# Designing a nanobody against a Ruegeria DUF6477 protein

A tyrosine on a loop between helices was the most distinctive residue of this site on a DUF6477 family protein from Ruegeria. The neighbouring helices offered arginines, glutamates and hydrophobic side chains. Nothing was measured in the laboratory: every structure and outcome was computed.

Target sequence: MQDLMTMITTLHRPRLLARAAKFGALDYNRDRHLQRILGYGALPGTGAALIRLMEMEKEVNELRQEEDAGYSLVRHLVLLIALLGEAQLYQASRASHLN

Starting nanobody: QVQLVESGGGLVQAGDSLRLSCAASGRTSLTVNMAWFRQAPGKEREFVAAINRDGGSTYYADSVRGRFTISKDNAKNTVNLRMNSLKSEDTAIYYCAAKGPGISYSLPSGDDYDYWGQGTQVTVSS

Predicted starting complex, target first:
Amino acid sequence: MQDLMTMITTLHRPRLLARAAKFGALDYNRDRHLQRILGYGALPGTGAALIRLMEMEKEVNELRQEEDAGYSLVRHLVLLIALLGEAQLYQASRASHLN
Amino acid sequence: QVQLVESGGGLVQAGDSLRLSCAASGRTSLTVNMAWFRQAPGKEREFVAAINRDGGSTYYADSVRGRFTISKDNAKNTVNLRMNSLKSEDTAIYYCAAKGPGISYSLPSGDDYDYWGQGTQVTVSS
Repeated sequence: MQDLMTMITTLHRPRLLARAAKFGALDYNRDRHLQRILGYGALPGTGAALIRLMEMEKEVNELRQEEDAGYSLVRHLVLLIALLGEAQLYQASRASHLN
Repeated sequence: QVQLVESGGGLVQAGDSLRLSCAASGRTSLTVNMAWFRQAPGKEREFVAAINRDGGSTYYADSVRGRFTISKDNAKNTVNLRMNSLKSEDTAIYYCAAKGPGISYSLPSGDDYDYWGQGTQVTVSS
């Protein structure tokens, strides 16, 4: 795996869902958003969080595509918001270390 | 979407040890916490122990702390409950449960768990 950001930027999702997630990510907060998603335990670093969020988001998107009764639009949106929010933190961390 | 299957229950004597296992299959990447609950005849279901996905954080009910150990084998998608120093009050049907993302994370509340196994009976005779 060459670049985590390349994997994130190539995600294909419905435009309305992607727009809602981008808007929600403007007010992203790790302690409010990520803890509810990941459940009990210490929050991981942003790279590990991205990997985990991508795994969960992939599975939820497959439920959407299959029209599975277990699909939740709210759960999907919450995952996408966190994914975008952590990606921004990851990029900021990389830029800081490279300089 | 996630199936949970418990095993390892049985009849044992007070003071003995027993190991329960819970095998998860299906969309297991949607599980963020796993837990054991138990229900004795005539009583409400009660929380026993919980473990987070990576296995680094555990939480126990006061009645079992120091006697029971929850652990996770991520390669096999299996959660284990080792029960030592068993007492007659530990007699119950033991249920495995798993929580999905994006819901409140009250560990002892069964209402926060999305997926449940069928249960395995543990009977401790004196």

Residues are numbered sequentially along each chain, without an antibody numbering scheme.

In the starting model, the nanobody's CDR1 lay along a target helix, with Arg27 forming salt bridges to that helix's Glu59, Glu62 and Glu66. Side chains from all three CDRs gathered around target Tyr40. In CDR3, Pro101 met a hydrophobic patch and Asp114 paired with target Arg75. Each candidate carried nanobody substitutions made on the running best, initially this starting design.

## 1. Arg53 to Asp and Ile103 to Trp

Incorporating Arg53 to Asp and Ile103 to Trp was predicted to reduce affinity. In CDR2, Arg53 had paired with target Glu55 despite lying near the positive target Arg52, while Ile103 in CDR3 had grazed target Arg36. The candidate could not be placed reliably, so neither charge reversal nor added bulk could be singled out. Both substitutions were dropped.

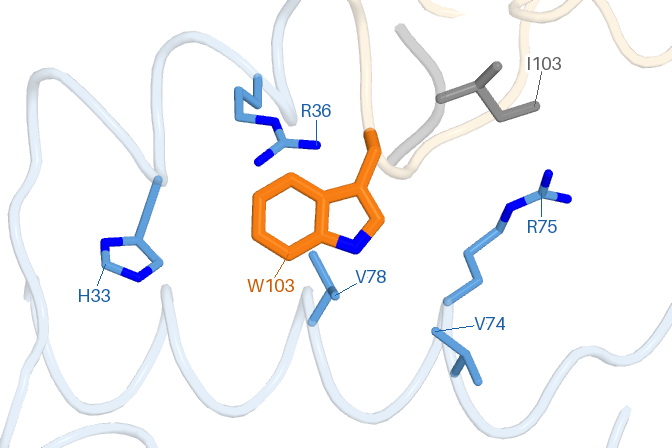
Ile103 to Trp near target Arg36, Val74 and Arg75, with the old side chain gray, the new one orange and target residues blue. Only one of the repeated predictions is pictured each time, with dashes for its possible hydrogen bonds; only those that persist from model to model count as bonds in the text.

## 2. Ile103 to Thr

When Ile103 to Thr was introduced, predicted binding improved. Threonine kept the light touch on target Arg36 and also brushed target Arg75, while nanobody Lys99 gained a hydrogen bond to the Arg36 backbone. A smaller, polar side chain may have suited these charged surroundings. This candidate became the running best.

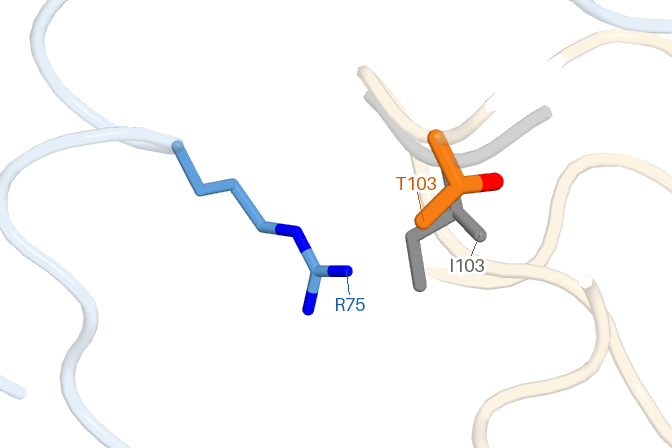
Ile103 to Thr beside target Arg75.

## 3. Leu30 to Met

The predicted effect of Leu30 to Met in CDR1 was neutral. Leucine had rested against target Met56, Glu59 and Val60, and the more flexible methionine kept all but Met56. CDR3 gained some contacts and lost others, perhaps evening out. Leucine was retained.

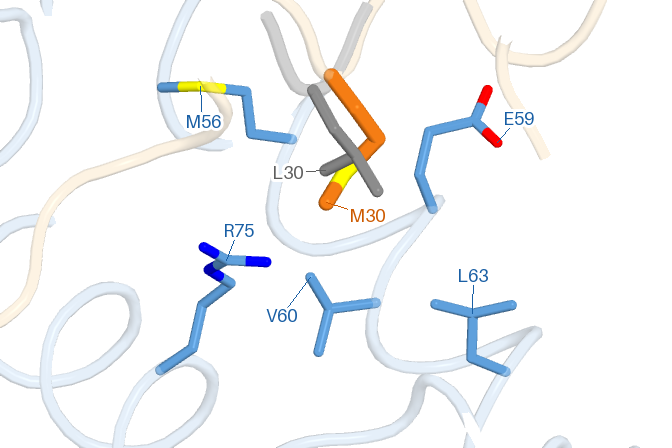
Leu30 to Met among target Met56, Glu59 and Val60.

## 4. Asn52 to Tyr

Incorporating Asn52 to Tyr in CDR2 lowered the predicted affinity. The asparagine had lain against target Tyr40. With the larger ring there, the model found no dependable binding arrangement, leaving no contacts to explain the loss. The running best stood.

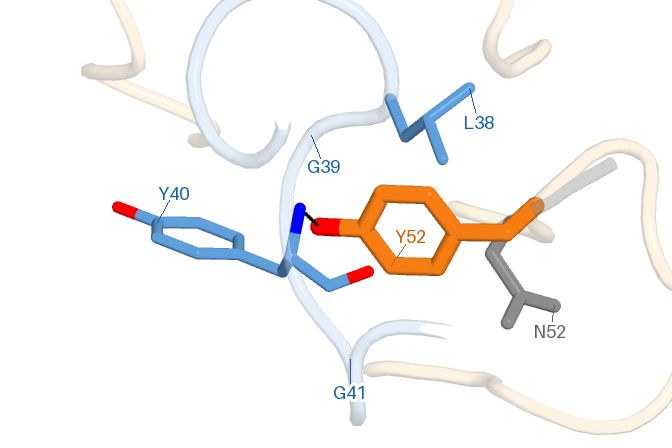
Asn52 to Tyr by the target stretch from Leu38 to Gly41.

## 5. Arg53 to Trp and Gly102 to Arg

With Arg53 to Trp and Gly102 to Arg introduced, modelled binding weakened. Arg53 had leaned on target Arg52, and Gly102 in CDR3 had skimmed target Arg36, Ile37 and Val78. Replacing a glycine so near the target could cause crowding, but the placement was uncertain and the two effects inseparable. Neither was kept.

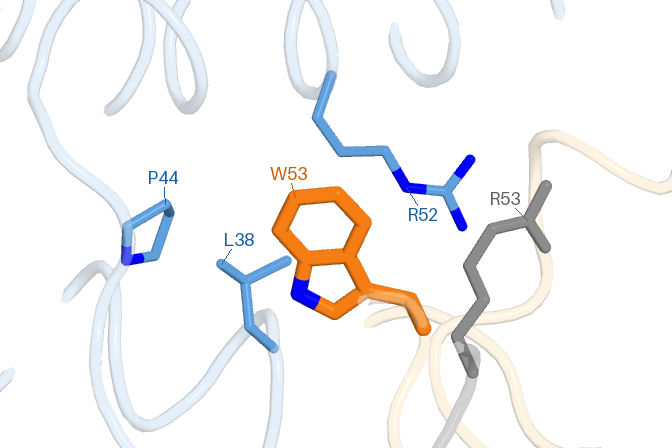
Arg53 to Trp near target Leu38, Pro44 and Arg52.

## 6. Arg53 to Tyr

The effect of Arg53 to Tyr on computed binding was neutral. Tyrosine preserved the contact with target Arg52 and removed the meeting of positive charges, while nanobody Lys99 lost its hydrogen bond. Relieving that repulsion apparently brought no net benefit, and arginine stayed.

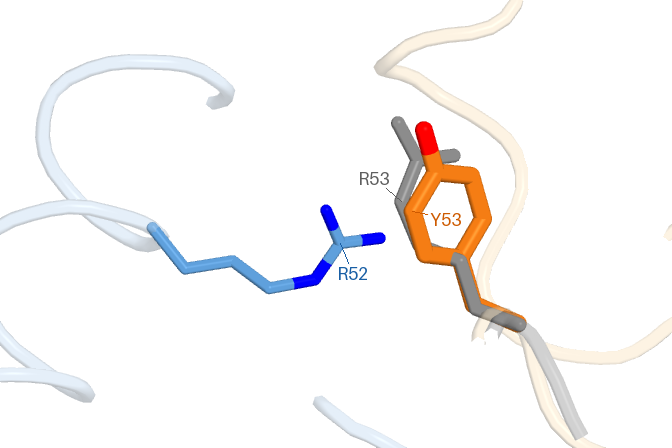
Arg53 to Tyr beside target Arg52.

## 7. Leu107 to Met

Incorporating Leu107 to Met in CDR3 was not expected to alter affinity. Leucine had sat against target Tyr40, which methionine only grazed, and nanobody Ser57, Lys99 and Pro101 also lost contacts. The unchanged outcome suggested that these particular contacts were dispensable. The substitution was not carried forward.

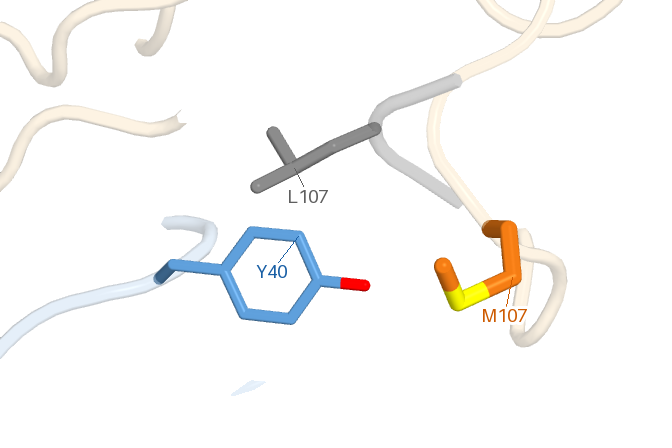
Leu107 to Met near target Tyr40, with the old nanobody laid onto the new pose.

## 8. Thr31 to Ile

When Thr31 to Ile was introduced into CDR1, predicted binding improved. Both residues hydrogen-bonded to target Arg52 through their backbone, so the contacts did not explain the gain. The more hydrophobic side chain might have steadied the nanobody's own loop. This became the running best.

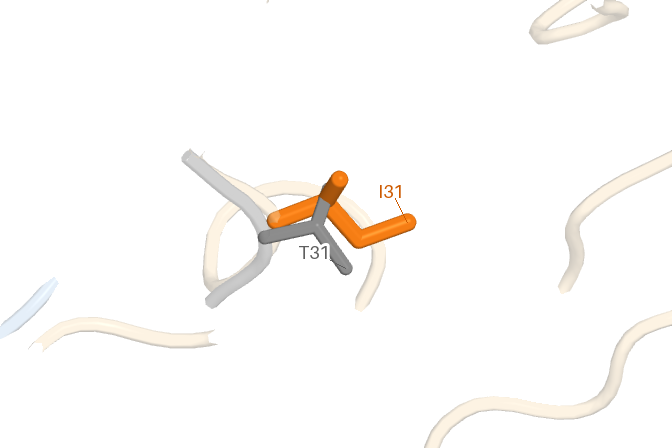
Thr31 to Ile, with no target residue close enough to be drawn.

## 9. Asn52 to Ala and Ser57 to Thr

The joint effect of Asn52 to Ala and Ser57 to Thr, both in CDR2, was predicted to be neutral. Both original residues had contacted target Tyr40. Alanine still did, whereas threonine only brushed target Gly41. The asparagine's amide therefore seemed unnecessary here. Neither substitution was adopted.

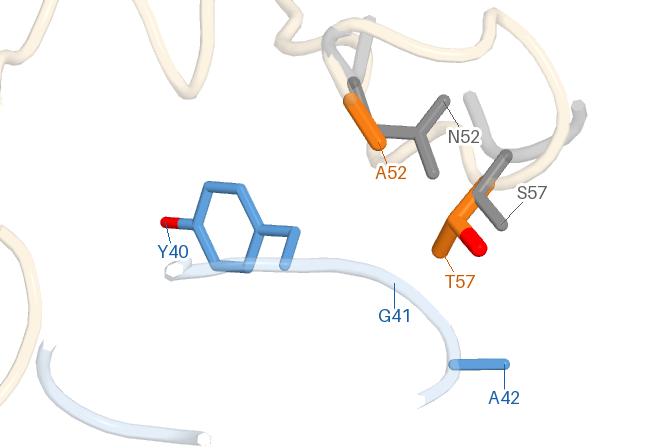
Asn52 to Ala and Ser57 to Thr near target Tyr40, Gly41 and Ala42.

## 10. Leu30 to Met, Arg53 to Glu and Pro101 to Ile

Incorporating Leu30 to Met, Arg53 to Glu and Pro101 to Ile sharply reduced predicted affinity, and no trustworthy complex emerged. Leu30 had contacted target Met56 and Glu59, and Arg53 target Arg52. Pro101 had nestled among target Ile37, Met56, Arg75 and Leu79. Since Met30 alone had been tolerated, suspicion fell on the other two, without deciding between them. All were discarded.

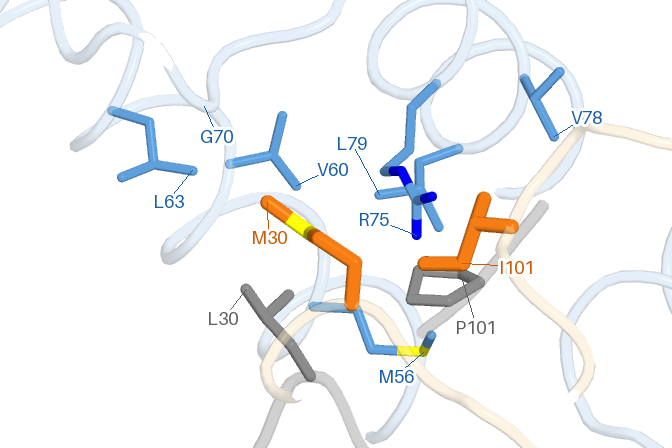
Pro101 to Ile and Leu30 to Met near target Met56, Val60, Arg75 and Leu79.

## 11. Ser29 to Gly

When Ser29 to Gly was introduced into CDR1, modelled binding weakened. Serine had touched target Glu55 and hydrogen-bonded through its backbone to target Arg52. Glycine merely skimmed target Met56 and Glu59. Nanobody Ile31 also lost its bond to Arg52, although Arg53 regained its salt bridge with target Glu55. Glycine's flexibility plausibly loosened the loop, and serine stayed.

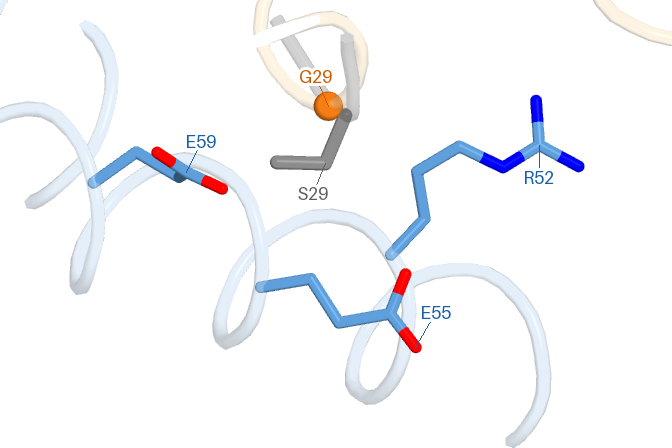
Ser29 to Gly near target Arg52, Glu55 and Glu59.

## 12. Asn52 to Tyr and Gly55 to Ser

The effect of Asn52 to Tyr with Gly55 to Ser, both in CDR2, was a large predicted improvement. Tyrosine extended the asparagine's contact with target Tyr40 to Gly39. Gly55 had made no consistent contact, but serine hydrogen-bonded to the target's Tyr40 backbone and lay against its Gly41. Nanobody Asp54 now reached target Leu38 and formed a salt bridge with target Arg52, though a few contacts elsewhere lapsed.

Tyrosine had lowered predicted affinity in candidate 4, so it seemed to depend on its context, probably Ser55, although Ile31 had also arrived since. The pair entered the running best.

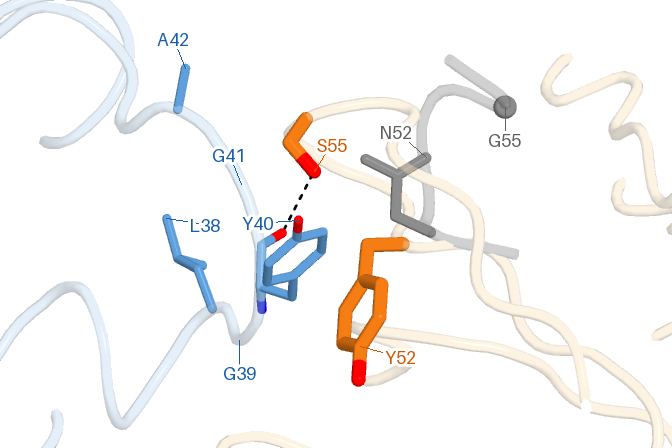
Asn52 to Tyr and Gly55 to Ser along target Leu38 to Ala42.

## 13. Tyr52 to Asn

Incorporating the reversion Tyr52 to Asn was predicted to reduce affinity. Asparagine replaced the ring's contacts with hydrogen bonds to the backbone of target Leu38 and Tyr40. Yet nanobody Ser55 lost its own hydrogen bond, and Arg53 and Asp54 lost packing contacts. The ring thus appeared to contribute, perhaps by positioning its neighbours, and was kept.

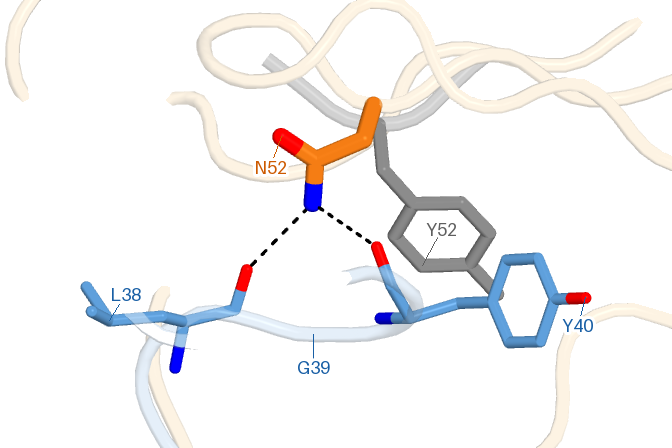
Tyr52 to Asn beside target Leu38, Gly39 and Tyr40.

## 14. Arg53 to Asn

When Arg53 to Asn was introduced, predicted binding was essentially unchanged. The shorter, neutral side chain left target Arg52 and found no lasting partner, while nanobody Tyr105 gained contact with target Arg36. Losing packing and repulsion together may have balanced out. Arginine remained.

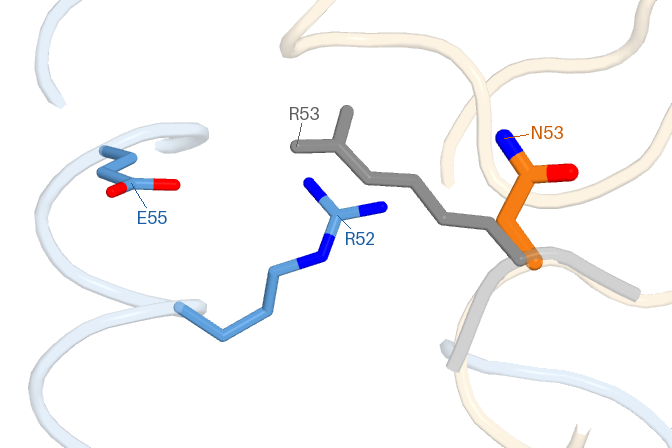
Arg53 to Asn near target Arg52 and Glu55.

## 15. Ser104 to Arg, Leu107 to Asn and Asp114 to Glu

The combined effect of Ser104 to Arg, Leu107 to Asn and Asp114 to Glu, all in CDR3, was a predicted improvement. Position 104 grazed target Arg36 before and after, and position 107 had no stable contact in either design. The longer glutamate preserved the salt bridge with target Arg75, while nanobody Val32 left target Leu38. These contacts did not explain the gain, and no substitution could be credited alone. All three joined the running best.

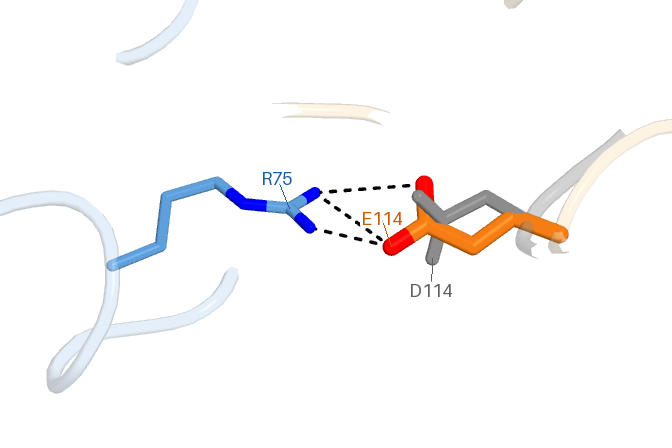
Asp114 to Glu beside target Arg75.

## 16. Pro101 to Gln

Incorporating Pro101 to Gln greatly reduced predicted affinity. Proline had fitted against target Met56, Arg75 and Leu79, with a backbone hydrogen bond to Arg75. Glutamine only brushed target Val60, and nanobody Gly102 lost its backbone bond to target Ile37. Proline's compact, rigid ring probably both filled the patch and shaped CDR3, which would also fit the result with isoleucine. Proline was retained.

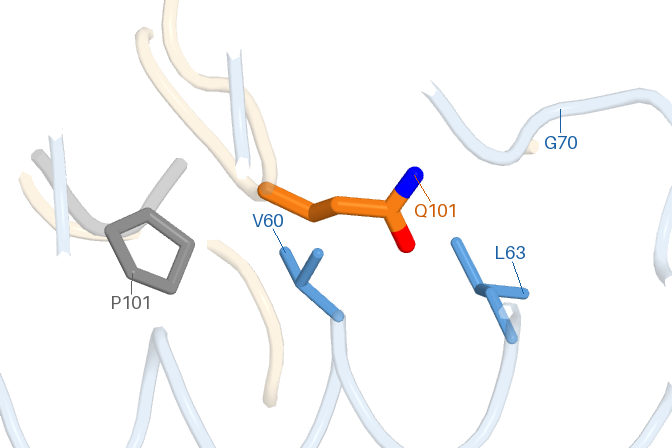
Pro101 to Gln near target Val60, Leu63 and Gly70, with the old nanobody laid onto the new pose.

## The resulting design

Candidate 15 was the overall best, with a confidently modelled interface and far better predicted binding than the start. It carried Ile31, Tyr52, Ser55, Thr103, Arg104, Asn107 and Glu114.

Final nanobody: QVQLVESGGGLVQAGDSLRLSCAASGRTSLIVNMAWFRQAPGKEREFVAAIYRDSGSTYYADSVRGRFTISKDNAKNTVNLRMNSLKSEDTAIYYCAAKGPGTRYSNPSGDDYEYWGQGTQVTVSS

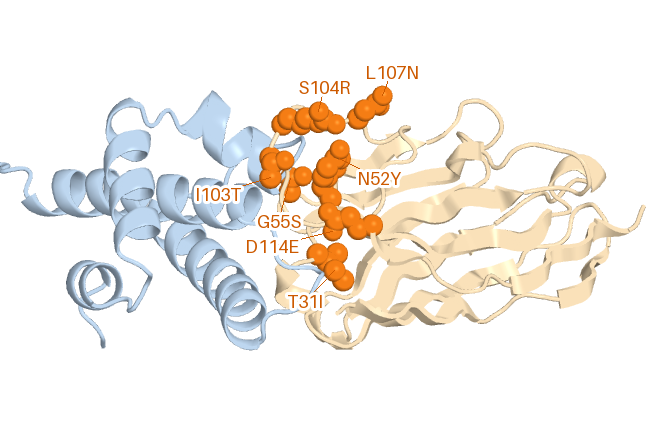
The final complex, with the target pale blue, the nanobody pale orange and side chains differing from the start as orange spheres.

## What this target wants from a binder

At the target's Tyr40 loop, the predictions favored an aromatic ring at nanobody position 52 together with a small hydrogen-bonding serine at 55. Against target Met56, Arg75 and Leu79, they favored Pro101, followed by Gly102 bonding backbone to backbone and a small polar threonine at 103. In CDR1 they favored Ser29 and Ile31, whose backbones held target Arg52, with leucine or methionine at 30.

Complementary charges completed the modelled interface, though none was tested by removal: nanobody Arg27 faced the target's glutamates, Asp54 its Arg52, and an acidic residue at 114 its Arg75. Nanobody position 53 tolerated tyrosine or asparagine, while acids and tryptophan there appeared only in combinations that fared worse.

The predictions argued against replacing Pro101, putting glycine at 29, or introducing Tyr52 without supporting substitutions.